A binder at this site on the DUF86 domain-containing protein from Bacteroidales had to satisfy two kinds of chemistry at once. The target's helices presented leucine and isoleucine side chains, which favor burial, right beside glutamates and a lysine, which need water or a polar partner.

Target sequence: MTLRILDLLTQIEESCCIIQQRTSGINTYQDFLLSPDGMFILDGVCMKLIFIGESVKNIDKITNHTLLINYPEVPWKDLMGLRDIIVHQYHRIDAEAIFDTLQNDIPNLLATISEIKLILSSQY

Starting binder, a 116-residue nanobody (VHH): QLQLVESGGGLVQAGGSLRLSCTASGSFFAGGWFRQGPGKEREFVAVIAYDGISIYYVDSVKGRFTISRDNAKNTLYLQMNSLKSEDTAVYYCAARASVREHIVYWGKGTRVTVSS

Folding the sequences together gives this model.
Amino acid sequence: MTLRILDLLTQIEESCCIIQQRTSGINTYQDFLLSPDGMFILDGVCMKLIFIGESVKNIDKITNHTLLINYPEVPWKDLMGLRDIIVHQYHRIDAEAIFDTLQNDIPNLLATISEIKLILSSQY
Amino acid sequence: QLQLVESGGGLVQAGGSLRLSCTASGSFFAGGWFRQGPGKEREFVAVIAYDGISIYYVDSVKGRFTISRDNAKNTLYLQMNSLKSEDTAVYYCAARASVREHIVYWGKGTRVTVSS
Repeated sequence: MTLRILDLLTQIEESCCIIQQRTSGINTYQDFLLSPDGMFILDGVCMKLIFIGESVKNIDKITNHTLLINYPEVPWKDLMGLRDIIVHQYHRIDAEAIFDTLQNDIPNLLATISEIKLILSSQY
Repeated sequence: QLQLVESGGGLVQAGGSLRLSCTASGSFFAGGWFRQGPGKEREFVAVIAYDGISIYYVDSVKGRFTISRDNAKNTLYLQMNSLKSEDTAVYYCAARASVREHIVYWGKGTRVTVSS
């Protein structure tokens, strides 16, 4: 139970790190669109955002909606909805919206996940 | 195995400031501070991820405490301003060595006493 939650949190944490690593050269949303390499990075980011959304859903379900509610600074509902948005609108992905998510939400998510892991691991 | 050593605790008047340090024996992925007040369970205070900017605080210290890290020195800091009597506690440094490691390493703690 707790170990499964820690594994899902690790998946999110790793995905955040990969996104940050792969987008280190992306300084504006136009950088996604200006070259085939930028478009490939955007595809990879979208895939990681889908995985993050699924992992968040699974954590919320496993915890019977009692864990994530304690961390309201993260837009959990929006993150859980990313899969559906990306999948249904893939050919019209708003690169600026993705870039804003990376700038504003990924650092906050990473900090919150790191906090949760410290708390849960400290109990075991 | 990561070893953590806190310093900087002491006696301070309410409204004052104190800076805690925690030196690790090696690099770490995420670091944080916890505290345990008299007769209370240990509680989370702050966390900082490897990037130095992914930071989160418990509500009771937001705006008063600042966590930071110096990766060249493998050191965490906690700047505590506008201290209140309820901040009186033993403060513990905590860290995870890598993203895949679930073990949390702990310091022995440093005592902070805020007098009114």

All structures and binding outcomes here were computed, not measured. A script chose each substitution and applied it to the parent sequence, meaning the best design up to that point. Residues are numbered sequentially along each chain, not by an antibody scheme.

## Mutant 1: S54W

The S54W change seemed to hurt predicted binding. Binder Ser54 had hydrogen-bonded to the backbone of target Pro107 while nestling against Pro107, Leu110 and Ala111. The mutant could not be placed reliably on the target, perhaps because tryptophan was too bulky for this niche and lacked the hydroxyl. Ser54 stayed.

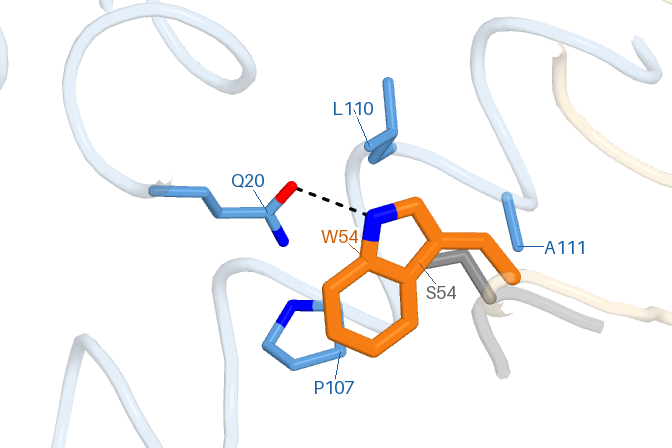
S54W is shown with the old side chain in gray, the new one in orange, and target Gln20, Pro107, Leu110 and Ala111 in blue. These views use one predicted model apiece and draw its polar contacts as dashes; a bond that most other predictions lack is treated as absent in the text.

## Mutant 2: G31A

G31A was modelled as an affinity-reducing change and was dropped. Binder Gly31 had only grazed target Leu118, and the mutant gave no dependable complex, so the contacts did not explain the loss.

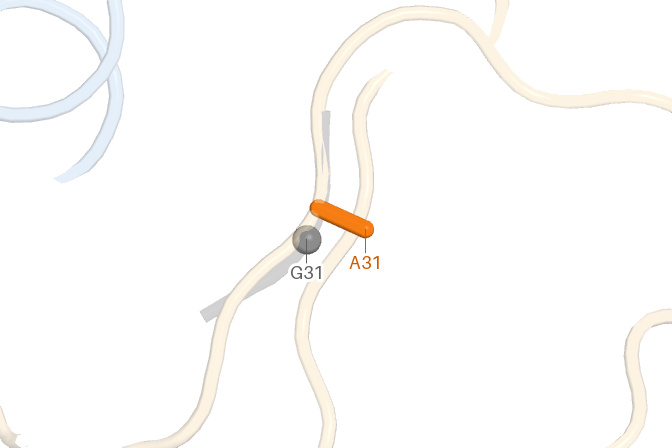
G31A is shown alone, with no target residue near enough to draw.

## Mutant 3: R96T

In the R96T mutant, the binder's predicted hold on the target was weaker. Binder Arg96 had formed a salt bridge with target Glu13 and lain against Lys117 and Leu118, despite sharing the lysine's positive charge. The mutant's binding mode was uncertain, but a short, neutral threonine could not have kept the salt bridge. Arg96 was retained.

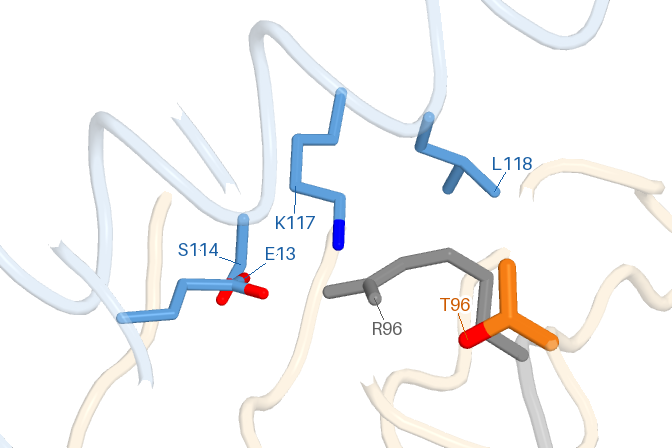
R96T is shown with target Glu13, Ser114, Lys117 and Leu118.

## Mutant 4: G32R

In the computational screen, G32R was predicted to weaken binding. Binder Gly32 had made marginal contact with target Leu118, and no reliable complex emerged with arginine. There may have been too little room for a long, charged side chain. The parent sequence was unchanged.

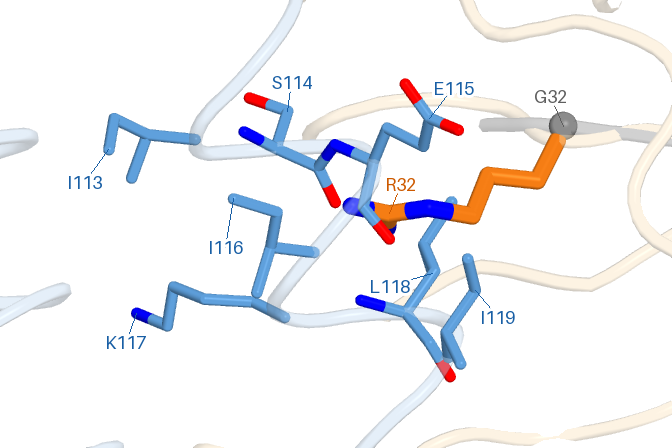
G32R is laid onto the parent's pose beside the target stretch from Ile113 to Ile119.

## Mutant 5: Y50T

The computed effect of Y50T on binding, judged against the parent sequence, was an improvement. Binder Tyr50 had rested against target Cys17 and Leu110 and hydrogen-bonded to Gln20, whereas threonine merely brushed Cys17. Losing these contacts did not explain the gain. Thr50 was carried forward.

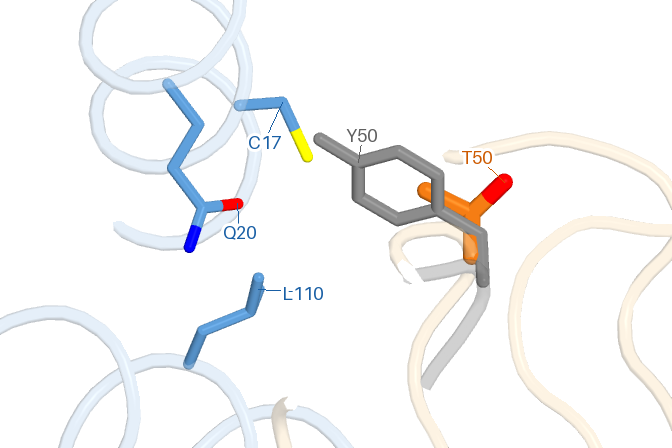
Y50T is shown with target Cys17, Gln20 and Leu110.

## Mutant 6: V99L

The V99L change seemed to hurt predicted binding badly. Binder Val99 had sat against target Glu13 and Glu14, with its backbone hydrogen-bonded to Lys117. The leucine mutant had no trustworthy placement; valine's compact shape, branched close to the backbone, may have mattered. Val99 stayed.

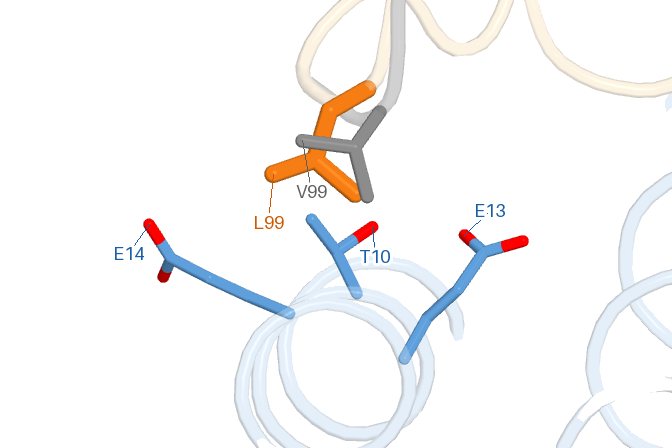
V99L is shown with target Thr10, Glu13 and Glu14.

## Mutant 7: I55T

I55T was modelled as a strongly affinity-reducing change and was discarded. Binder Ile55 had scarcely reached target Ala111, too slight a contact to account for the loss, and the mutant complex was uncertain. Isoleucine might instead have supported the binder's own local structure.

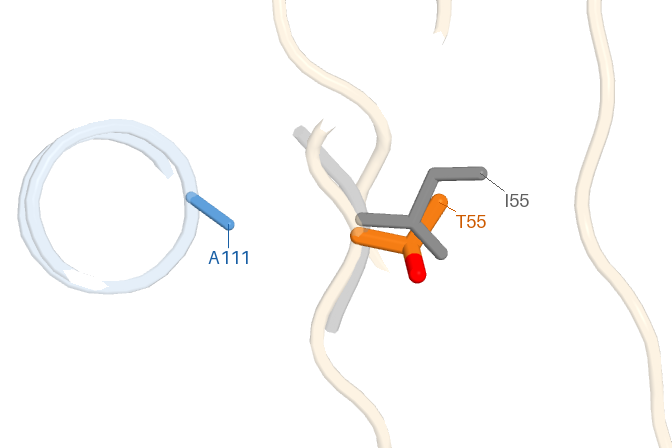
I55T is shown beside target Ala111.

## Mutant 8: A30S

With A30S, the binder's predicted hold was far weaker. Binder Ala30 had only skimmed target Ser114, and the serine mutant could not be positioned with confidence. The contacts left the cost of the added hydroxyl unexplained. Ala30 was kept.

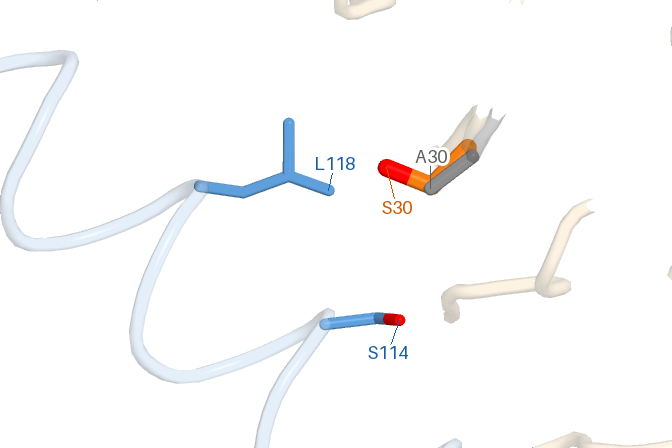
A30S is shown with target Ser114 and Leu118.

## Mutant 9: S54Y

S54Y was predicted to weaken binding greatly. Like tryptophan before it, tyrosine yielded no dependable complex. Both results suggested that a large ring could not replace binder Ser54, with its close fit against target Pro107, Leu110 and Ala111 and its hydrogen bond to the Pro107 backbone. Serine remained.

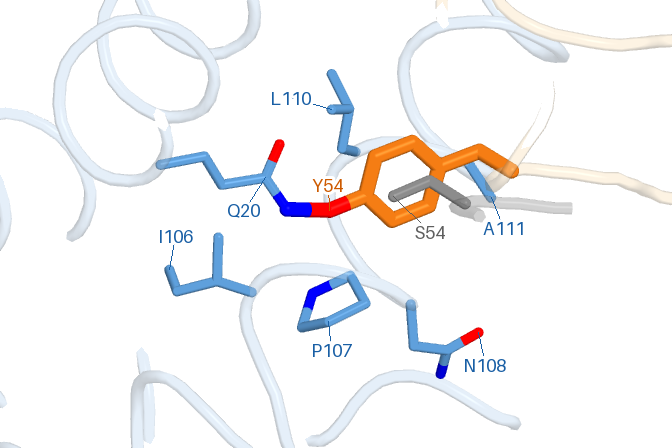
S54Y is shown with target residues including Gln20, Pro107, Leu110 and Ala111.

## Mutant 10: A49G

The computed effect of A49G on binding was a large reduction. The methyl group of binder Ala49 had touched target Leu110, and without it the binding mode was uncertain. Glycine removed a nonpolar contact and may also have loosened the backbone. The parent sequence still carried Y50T alone.

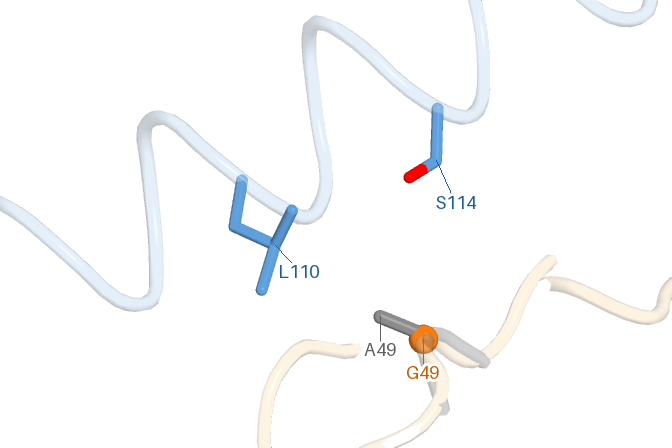
A49G is laid onto the parent's pose beside target Leu110 and Ser114.

## Mutant 11: Y56N

The Y56N change seemed to help predicted binding greatly. Binder Tyr56 had leaned on target Glu73, Ala111 and Glu115. Asparagine kept the Ala111 contact and hydrogen-bonded to Thr112 and Glu115, while elsewhere binder His102 gained a hydrogen bond to target Asp7. A small amide, able to donate and accept hydrogen bonds, probably matched this polar patch better than a ring did. Asn56 joined Thr50 in the parent sequence.

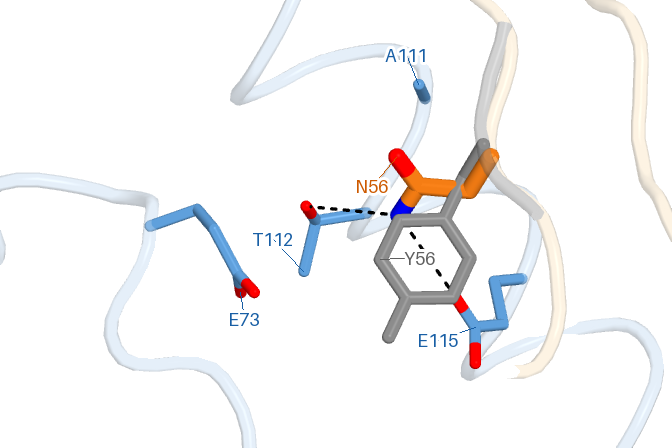
Y56N is shown with target Glu73, Ala111, Thr112 and Glu115.

## Mutant 12: N56H

N56H was modelled as an affinity-reducing change. Binder His56 hydrogen-bonded to target Glu73 and Glu115 and lay against Glu73, but gave up asparagine's contacts with Ala111 and Thr112. Tyrosine had also engaged Glu73 without bonding to Thr112, which suggested that Thr112 was the more useful partner. Asn56 stayed.

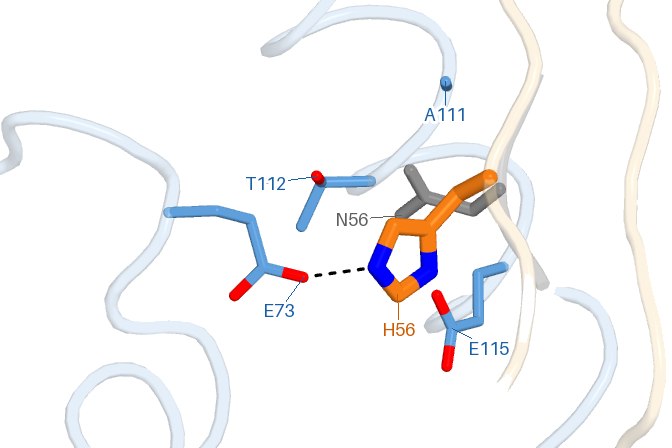
N56H is shown with target Glu73, Ala111, Thr112 and Glu115.

## Mutant 13: V99Y

In the V99Y mutant, the predicted hold on the target was weaker. Binder Tyr99 preserved valine's contacts with target Glu13, Glu14 and Lys117 and added a backbone hydrogen bond to Thr10, so the contacts did not explain the decline. As with leucine, losing valine's compact shape may have been the cost. Val99 was retained.

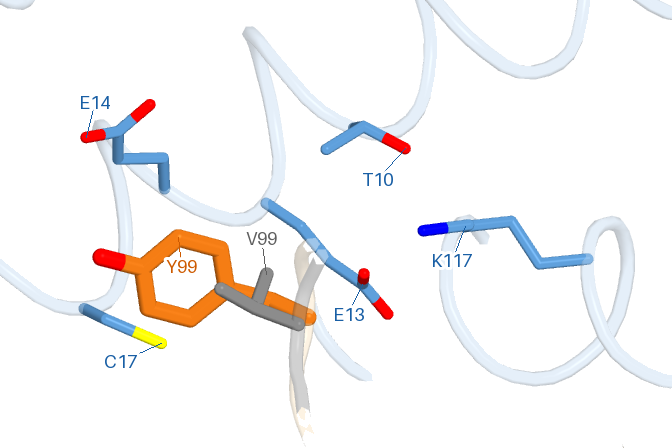
V99Y is shown with target Thr10, Glu13, Glu14, Cys17 and Lys117.

## Mutant 14: R96L

In the screen, R96L was predicted to weaken binding. Binder Leu96 still lay against target Lys117 and Leu118 and removed the like-charge pairing with Lys117, but the salt bridge to Glu13 was gone. Together with R96T, this implied that the bridge was worth more than the nearby repulsion cost. Arg96 remained.

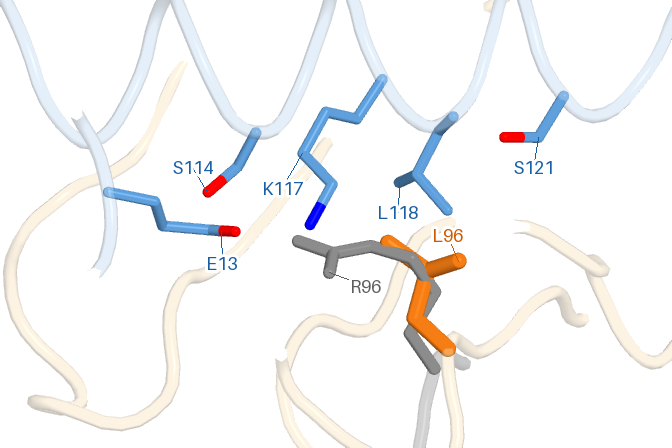
R96L is shown with target Glu13, Ser114, Lys117, Leu118 and Ser121.

## Mutant 15: A49G

Judged against the parent sequence that now included Asn56, A49G again reduced computed binding. Binder Gly49 lost alanine's contact with target Leu110 and found no lasting replacement. Binder Asn56 also lost its contact with target Ala111 and its hydrogen bond to Thr112, so the methyl group may have helped seat that part of the interface too. Ala49 was kept.

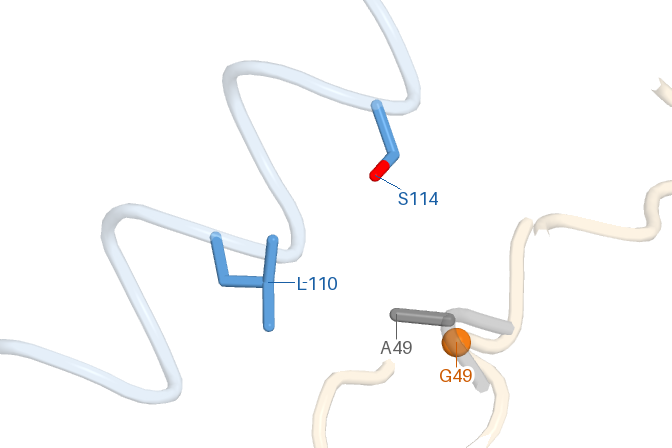
A49G is shown with target Leu110 and Ser114.

## Mutant 16: T50Y

The T50Y change, a return to the starting residue, seemed to help predicted binding and was kept. Binder Thr50 had no persistent target contact in this parent, while tyrosine again lay against Cys17 and Leu110 and hydrogen-bonded to Gln20. Those contacts alone could not be the explanation, since removing them had helped earlier. The two comparisons differed only at binder position 56, so the preference at position 50 may have depended on that residue.

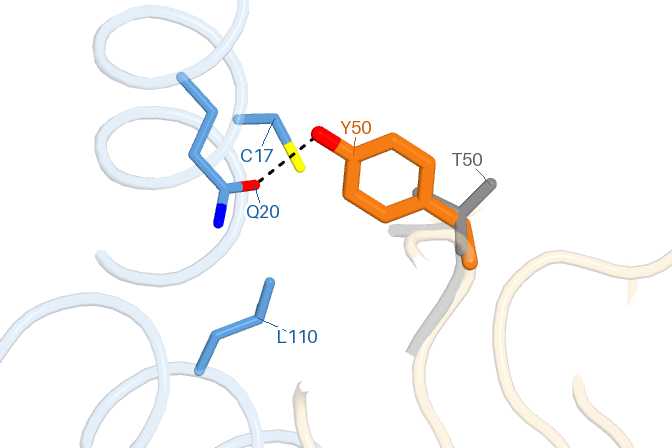
T50Y is shown with target Cys17, Gln20 and Leu110.

## The resulting design

The best design differed from the start only by Y56N. It was predicted to bind far better, and its interface was modelled with confidence.

Final sequence: QLQLVESGGGLVQAGGSLRLSCTASGSFFAGGWFRQGPGKEREFVAVIAYDGISINYVDSVKGRFTISRDNAKNTLYLQMNSLKSEDTAVYYCAARASVREHIVYWGKGTRVTVSS

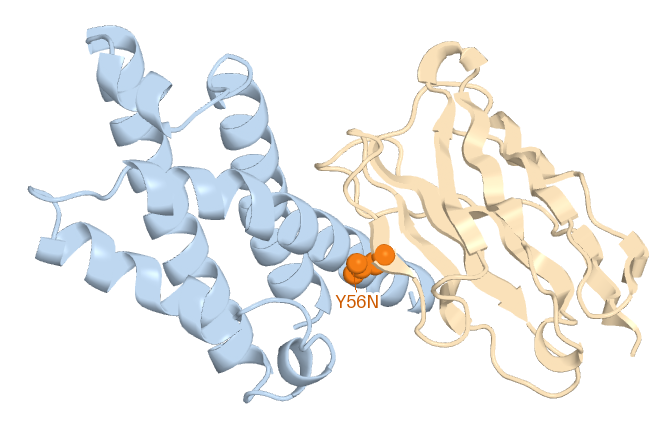
The whole final complex is shown with the target in pale blue, the binder in pale orange and the Y56N side chain as orange spheres.

## What this target wants from a binder

The predictions favored nonpolar cover for the target's hydrophobic side chains, bordered by well-fitted polar groups. Binder Phe34, Phe44, Val47 and Val104 together covered target Leu118 and Ile119. Binder Asp51, Arg100 and His102 bonded to target Gln20, Glu14 and Asp7, respectively. None of these binder positions was varied, so their roles rested on the modelled structure alone.

Among the binder positions tested, the predictions favored a small amide at 56 for target Thr112 and Glu115, a small hydroxyl at 54 for the Pro107 backbone, and arginine at 96 for Glu13. They also favored alanine at 49 against Leu110, compact valine at 99 and, once Asn56 was present, tyrosine at 50.

They disfavored rings at 54 and 56, larger side chains at 99, and loss of the charge at 96 or the methyl at 49. Slight target contact did not make a position free to change: the one substitution tried at each of binder Ala30, Gly31, Gly32 and Ile55 weakened predicted binding.